# Reviewing a minibinder for a Bacillales cupin protein

The site on this target, a cupin domain-containing protein from Bacillales, mixes greasy side chains with acids, lysines, histidines and exposed backbone, spread over strands and loops. The chemical problem is to cover the nonpolar surface without stripping water from neighboring polar groups and leaving them unpaired.

Target sequence: MKDLFSVDITNSEWKFVMDGIEQIPLRDENGELRYVVRFAPGAKFPQHTHKDTEELFVLDGTLISNDVEYGAGSYLCYGPNTKHEPWSEKGCLVLVMERNAG

Starting binder, a helical design of 80 residues: QFTYEDIEEIKKKRMVPQSAYNFLEDFLETSELVEKYKKGDKGKKVTKEELEYYRKNKKMFERRMRKLMKLVEEKRRKQQ

Structure prediction before any mutation:
């Protein structure tokens, strides 16, 4: 088998994360975690501390983080020990890139 | 009452994004401070923000932990 890996999210099952928030896992290896996350309108992720660098790319809709709006095409990078409480008024789709600090 | 050990068991199954586990850990840490303060531990101070975070998120934390622990048990049974 080749090392190429792909996921078509239009053909994948959405998995529960919490009320109004679902995910499609993309990759989980070598401490590298990648997910597509969908926020329903009004969904809010409770405030949390990042243990390692987290990067977000807004694929569709609008994500609100620390009272700033980020539309499709936005890239966000949160360093370790930062906090945020991301939410979306009208819904959004976000690529999430995390590290599992061992 | 939920513990850090419960969270570690849930993390081993890799069922949700890491940020979701970070929330669980942050809440548990805050809840321990608030509970000690309520019991008269004068050496620990709890800020208004910590009290608000605790009160705001307690129900969600408990609901999330119960659901995730149930899913851990279901996965364990299927693997056996």
């Amino acid at each position: 088998m080749k090392d190429l890996f792909s996921v078509d999210i239009t053909n994948s099952e959405w998995k529960f994360v919490m009320d109004g928030i679902e995910q499609i896992p993309l990759r989980d290896e070598n401490g590298e975690l990648r997910y597509v996350v969908r926020f329903a309108p009004g969904a809010k992720f409770p405030q949390h501390t990042h243990k390692d660098t987290e990067e977000l790319f807004v694929l569709d809709g609008t994500l609100i983080s620390n009272d700033v709006e980020y539309g499709a095409g936005s890239y966000l990078c949160y360093g370790p020990n930062t906090k945020h409480e991301p939410w979306s008024e009208k819904g959004c789709l976000v690529l999430v890139m995390e590290r599992n600090a061992g | 009452q939920f513990t850090y050990e419960d969270i570690e068991e849930i993390k081993k199954k890799r069922m949700v994004p890491q940020s979701a586990y970070n929330f669980l850990e942050d809440f548990l840490e805050t809840s321990e401070l608030v509970e000690k303060y309520k019991k008269g531990d004068k050496g620990k101070k709890v800020t208004k923000e910590e009290l608000e975070y605790y009160r705001k998120n307690k129900k969600m934390f408990e609901r999330r932990m119960r659901k995730l622990m149930k899913l851990v048990e279901e996965k364990r049974r299927k693997q056996q």

Every structure and every effect on binding described here comes from a computational prediction, and none is measured. Each design makes one binder mutation in the best design so far and is compared with it. At first that is the starting binder, which has no reliably predicted position on the target.

## Design 1: F23→W

The mutation enlarges an aromatic side chain in the binder's second helix, where the phenylalanine has no assignable contacts. Here F23→W is examined, and predicted binding is diminished by it.

The variant cannot be placed reliably either, so no contact explains the decline. F23 stays.

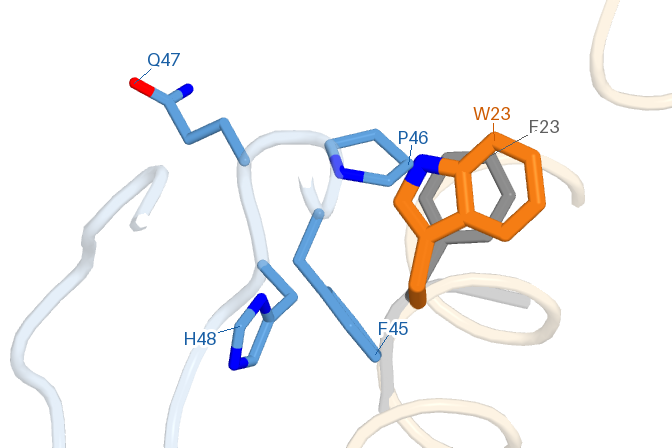
F23→W is shown with the old side chain in gray, the new one in orange, and target F45, P46, Q47 and H48 in blue. Dashes in these pictures mark polar contacts in a single prediction; the discussion ignores those that don't recur across predictions.

## Design 2: P17→I

A binder loop proline, its partners uncertain, gives way to a branched hydrophobic residue. For the P17→I variant, modelled binding probably persists unchanged.

Removing the proline ring should free the backbone, but the binder's placement remains unresolved. The mutation is not carried forward.

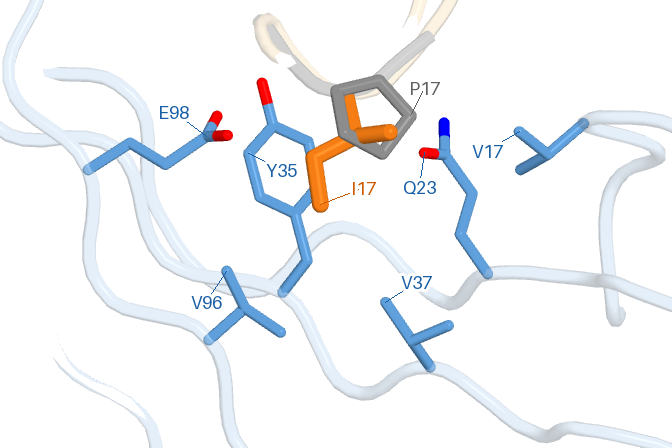
P17→I is shown with target residues including V17, Q23 and Y35.

## Design 3: Q18→I

Isoleucine replaces a polar glutamine at the start of the binder's second helix, again with no dependable contacts to go on. The computed call on Q18→I is no difference.

Added hydrophobicity here does not settle the binder onto the target, and Q18 is retained.

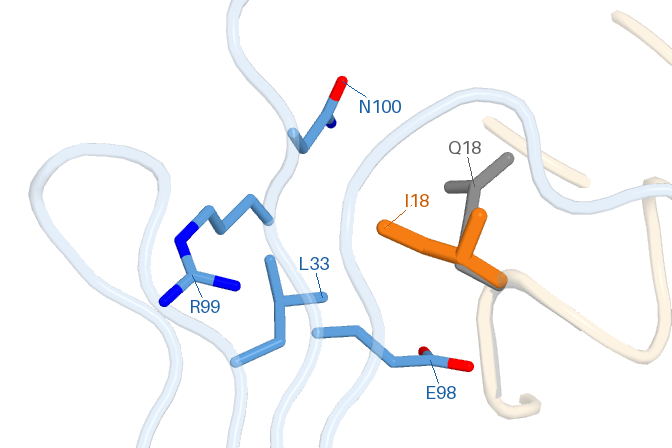
Q18→I is shown with target L33, E98, R99 and N100.

## Design 4: R64→N

In the binder's third helix, a long, positive arginine with no defined partners becomes a short, neutral amide. When R64→N is examined, predicted binding is greatly enhanced.

The binder now takes a credible position, with its N64 resting against target M18. A plausible reading is that arginine is too long or too charged for this spot, whereas asparagine lets the helix approach closely. This becomes the best design so far.

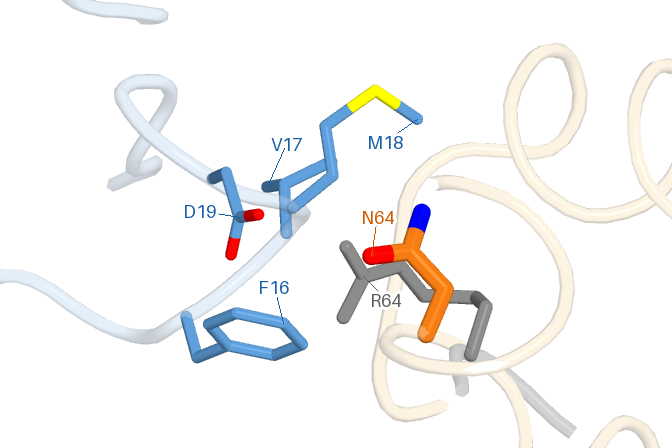
R64→N is shown with target F16, V17, M18 and D19.

## Design 5: D26→Y

Tyrosine replaces binder D26, a second-helix residue that hydrogen-bonds to both the side chain and the backbone of target T49. For the D26→Y variant, predicted binding probably deteriorates.

The tyrosine only grazes target Q47 and K83. The bonds to target T49 disappear, as does a salt bridge between binder E25 and target K51. Either loss could matter, and the second suggests that the bulky ring disturbs its neighbors. D26 stays.

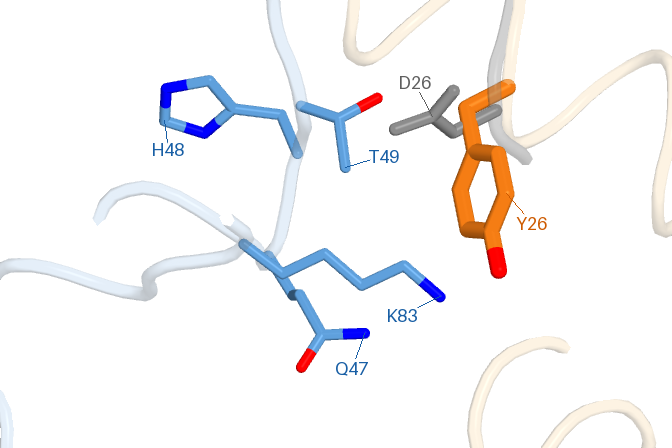
D26→Y is shown with target Q47, H48, T49 and K83.

## Design 6: F23→S

Binder F23, which lies against target P46 in the best design so far, shrinks to a polar serine. The predicted call on F23→S is worse.

Serine makes only glancing contact with the target stretch from F45 to H48. Binder Y53 loses its hold on target Q47, and binder K56 its salt bridge to target E85. New packing of binder F61 against target P46 and binder N64 against target F16 does not compensate. Aromatic rings stack well on proline, and this one probably helps seat the surrounding interface. The mutation is dropped.

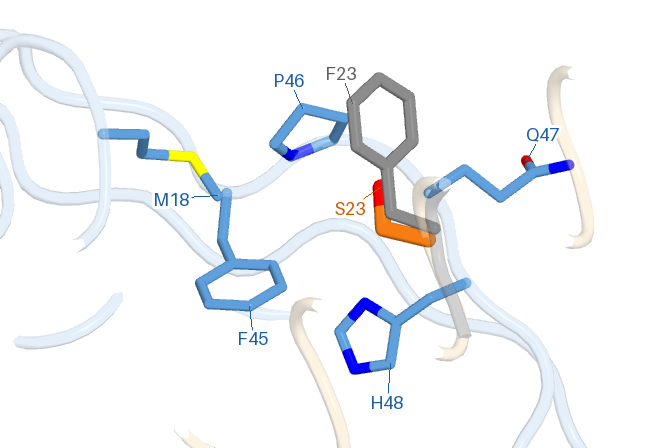
F23→S is shown with target M18, F45, P46, Q47 and H48.

## Design 7: F23→N

The same ring over target P46 is exchanged for a small amide. Here F23→N is examined, and computed binding is diminished by it.

Asparagine touches target P46 and H48 and hydrogen-bonds to the backbone of target Q47. Binder A20 gains contact with target F45, and binder N64 with target F16 and the D19 backbone, while binder S19 loses its bond to target E54. Extra contacts evidently need not make a better interface. With serine and tryptophan also faring worse, the latter in an unplaced binder, phenylalanine's size and nonpolar face seem the best fit among those tried. F23 stays.

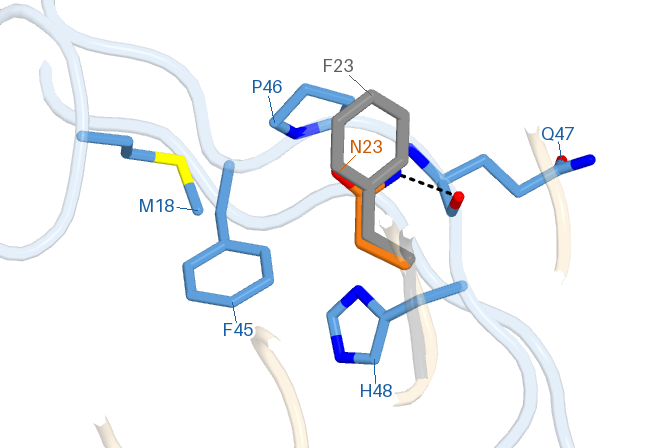
F23→N is shown with target M18, F45, P46, Q47 and H48.

## Design 8: K56→I

Isoleucine replaces binder K56, a third-helix lysine that pairs with target E85 but also sits near the positive target K44. For the K56→I variant, binding is expected to remain about the same.

Isoleucine makes no lasting contact with the target. Losing an attraction and a repulsion together may cancel out, or both may be weak in water. K56 is retained.

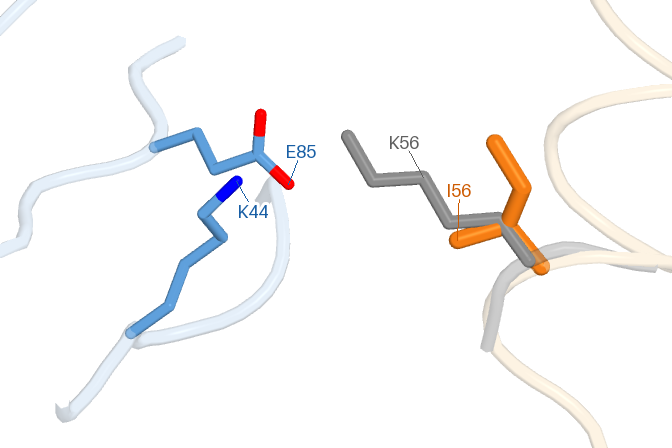
K56→I is shown with target K44 and E85.

## Design 9: M15→Y

Binder M15, a loop residue whose backbone hydrogen-bonds to target Q23, becomes tyrosine. The modelled call on M15→Y is no difference.

The backbone bond survives, which probably explains the tolerance, since it needs no particular side chain. Elsewhere, binder M60 gains contact with target M18 while binder L68 leaves target F16. The mutation is not kept.

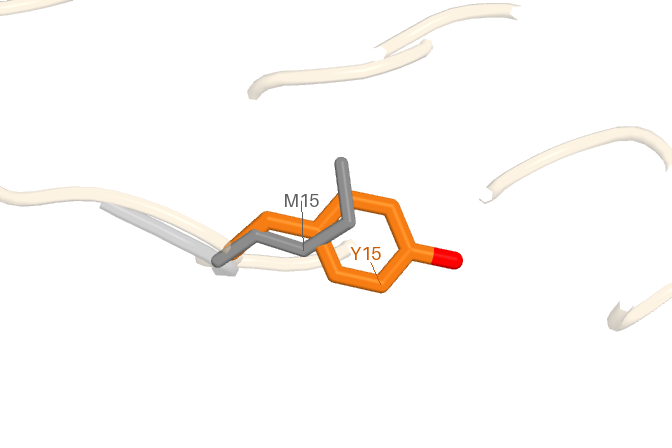
M15→Y is shown with no target residue close enough to be drawn.

## Design 10: M60→F

Binder M60, a flexible third-helix residue lying against target D19, becomes phenylalanine. When M60→F is examined, predicted binding is enhanced.

The ring meets target M18 and P46, more suitable partners for a hydrophobic side chain than an aspartate. Binder N64 also gains a hydrogen bond to the backbone of target D19. The benefit likely comes from bridging two nonpolar target residues, perhaps helped by that new bond. This is now the best design so far, carrying R64→N/M60→F.

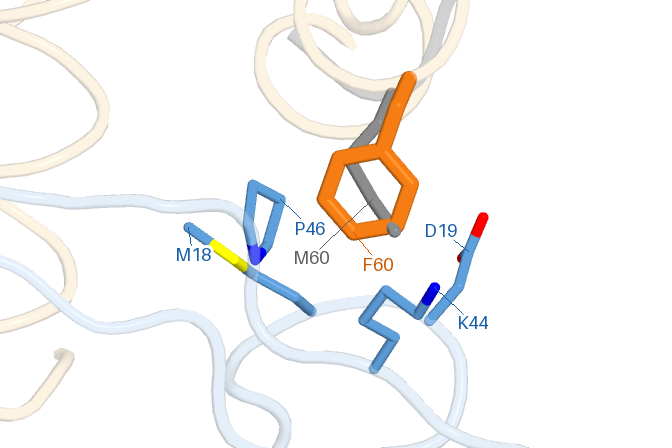
M60→F is shown with target M18, D19, K44 and P46.

## Design 11: E50→D

This mutation shortens an acidic side chain in the binder's third helix that has no persistent target partner. For the E50→D variant, computed binding probably stays as it is.

Aspartate does not engage the target either, and the charge is conserved, so the interface presumably feels little change. E50 remains.

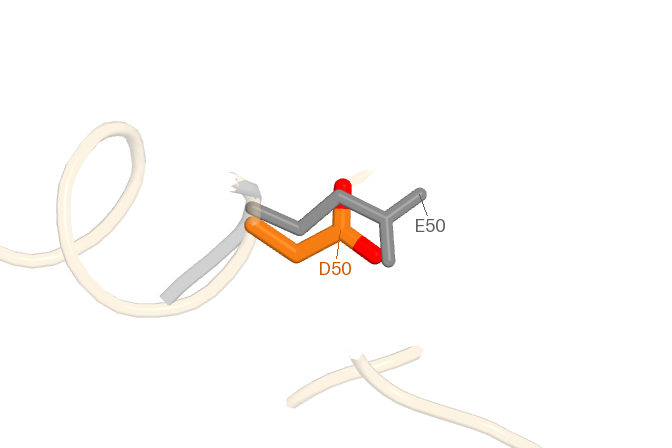
E50→D is shown with no target residue near enough to appear.

## Design 12: D26→S

Serine replaces binder D26, the hydrogen-bond partner of target T49 and its backbone. The predicted call on D26→S is no difference.

Serine keeps no regular contact with the target, so those bonds appear dispensable. This reframes D26→Y, whose penalty more likely reflects bulk, or the lost pairing of binder E25 with target K51, than the missing aspartate. D26 is retained.

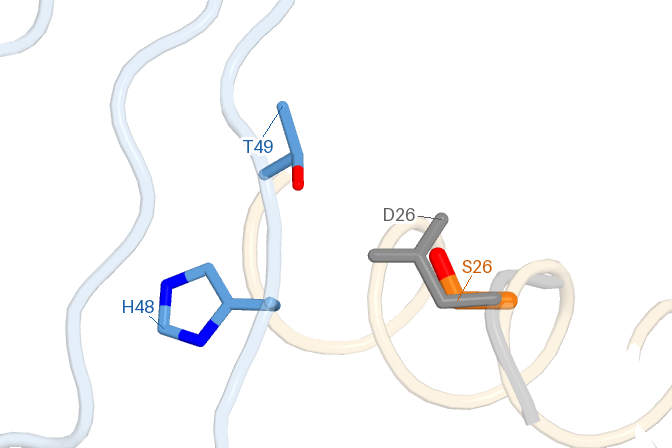
D26→S is shown with target H48 and T49.

## Design 13: Y53→D

Binder Y53, in the third helix, leans on target Q47 and hydrogen-bonds to its backbone. Here its replacement by aspartate is examined, and modelled binding is diminished.

Aspartate scarcely reaches target Q47. Tyrosine offers a broad ring with a hydrogen-bonding hydroxyl at its tip, and a short carboxylate probably supplies neither the surface nor the reach. Y53 stays.

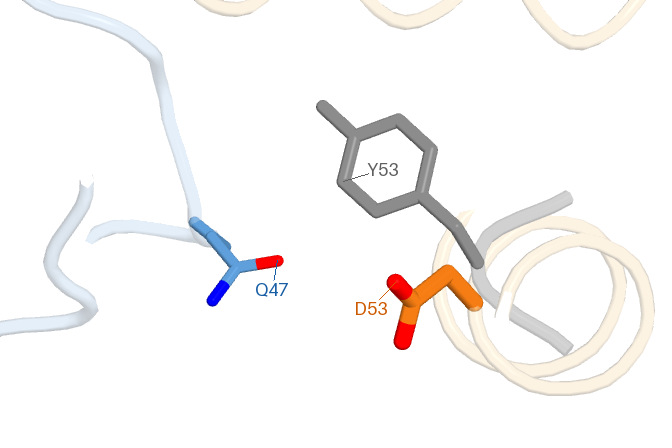
Y53→D is shown with target Q47.

## Design 14: K67→Y

Tyrosine replaces binder K67, a third-helix residue that lies along target F16 and forms a salt bridge with target D19. For the K67→Y variant, predicted binding probably deteriorates.

Tyrosine preserves the packing but cannot form the salt bridge. Lysine seems suited to this boundary because its hydrocarbon stem covers the ring while its charged tip meets the acid. The mutation is dropped.

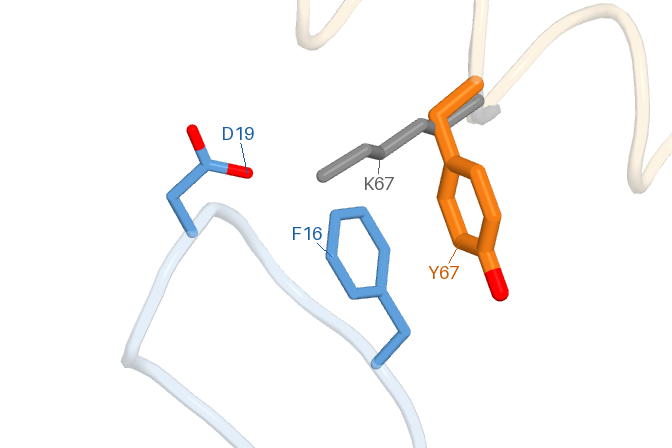
K67→Y is shown with target F16 and D19.

## Design 15: N64→K

Binder N64, which touches target M18 and bonds to the backbone of target D19, becomes lysine. The computed call on N64→K is far worse.

Lysine still touches target M18, but bonds to the backbone of target V17 instead. Binder K67 loses its salt bridge to target D19, and binder L68 and L71 both come off target F16. New contacts from binder R14 to target D28 and binder S19 to target H48 do not make up for this. Taken with the original arginine, the result suggests that a long, positive side chain here displaces the third helix. N64 stays.

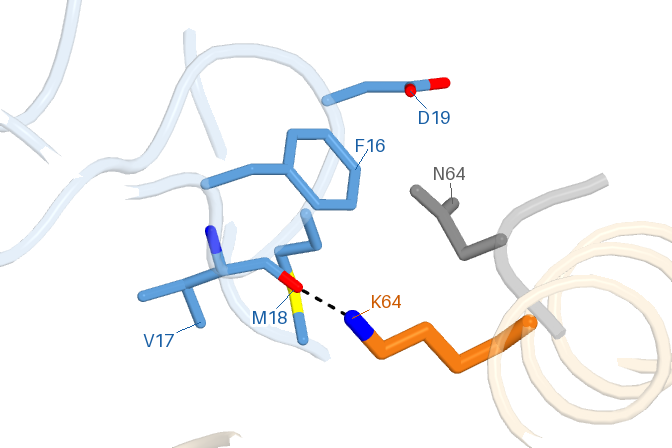
N64→K is shown with target F16, V17, M18 and D19.

## Design 16: V16→L

Binder V16, a loop residue in contact with target V17, grows by one carbon to leucine. When V16→L is examined, predicted binding is enhanced.

Leucine has the same partner, so the contacts alone do not explain the gain. Its longer reach may allow a snugger fit. The mutation joins R64→N/M60→F in the best design so far.

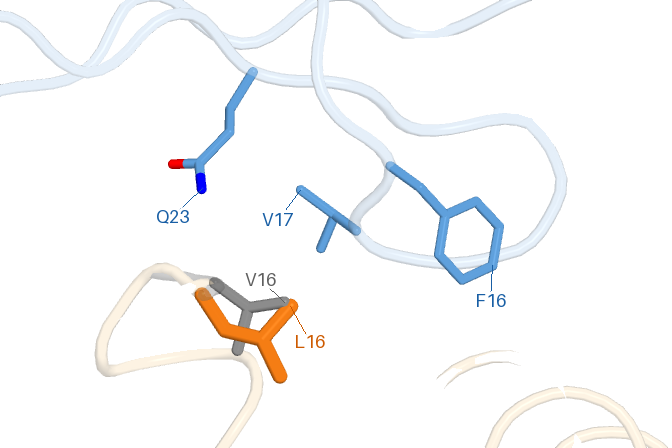
V16→L is shown with target F16, V17 and Q23.

## Design 17: S19→A

Alanine removes the hydroxyl of binder S19, a second-helix residue that sits against target F45 and H48 and hydrogen-bonds to target E54 and E98. For the S19→A variant, modelled binding probably persists unchanged.

The side-chain bonds vanish, but the packing and a backbone bond to target E98 remain. The hydroxyl's bonds may only just repay the cost of taking it out of water. S19 is retained.

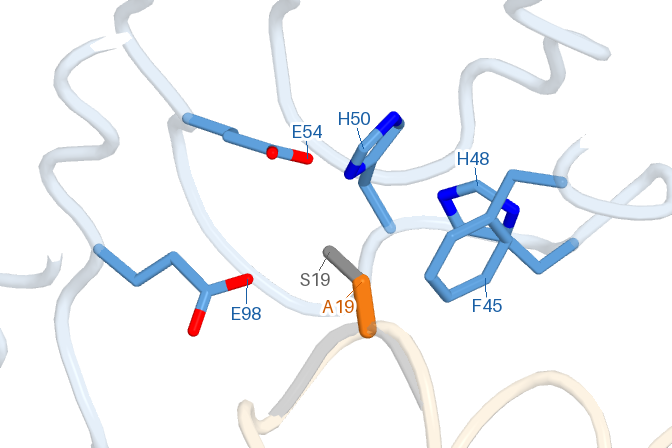
S19→A is shown with target F45, H48, H50, E54 and E98.

## Design 18: R76→K

Lysine replaces binder R76, which lies late in the third helix without a stable target contact. The predicted call on R76→K is no difference.

Lysine likewise finds no partner, consistent with a conservative swap outside the interface. The mutation is not carried forward.

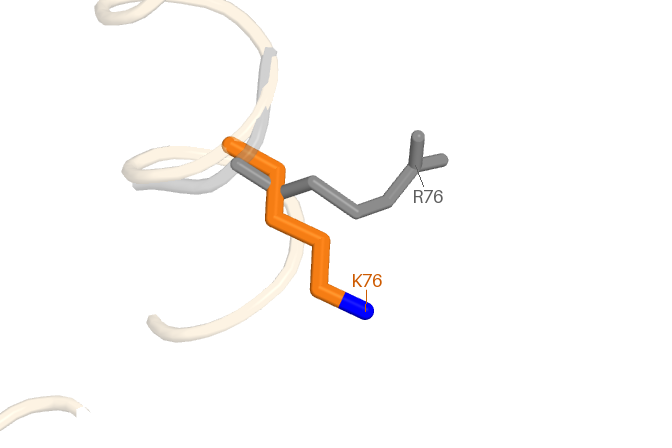
R76→K is shown with no target residue within drawing distance.

## The combined design: V16→L/M60→F/R64→N

The best design overall is design 16. It is predicted to bind far better than the starting binder, and its interface is modelled with confidence.

Final sequence: QFTYEDIEEIKKKRMLPQSAYNFLEDFLETSELVEKYKKGDKGKKVTKEELEYYRKNKKFFERNMRKLMKLVEEKRRKQQ

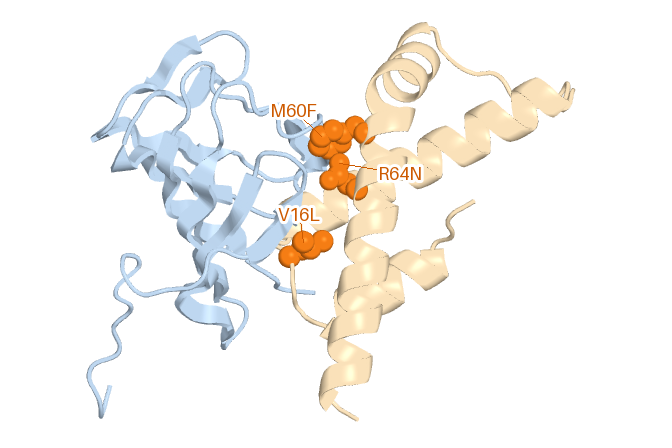
The whole final complex is shown with the target in pale blue, the binder in pale orange, and the side chains of V16→L/M60→F/R64→N as orange spheres.

## What this target wants from a binder

The predictions favor a third helix seated closely against the target stretch from F16 to D19. Binder position 64 shows the largest effects, with compact, neutral asparagine strongly preferred to arginine or lysine. Around it, they favor phenylalanine at binder position 60 to span target M18 and P46, and lysine at binder position 67 to serve both target F16 and D19. Binder L68 and L71 also cover target F16, though neither is tested by mutation.

At target P46 and Q47, the predictions favor the aromatic pair of binder F23 and Y53. In the binder loop, they prefer leucine to valine at position 16, against target V17.

Several polar contacts appear negotiable. The side-chain bonds of binder S19, D26 and K56 can each be given up with little predicted change, and the swaps tried at binder positions 15, 50 and 76 are neutral. Binder P17 and Q18 touch the target in the final model, but are varied only before the binder has a reliable position, so their preferences remain open.

On the binder, the predictions argue against long, positive side chains at 64, small polar replacements for the rings at 23 and 53, a bulky ring at 26, and trading the charge at 67 for an aromatic. Tryptophan at 23 is also disfavored, on less secure structural evidence.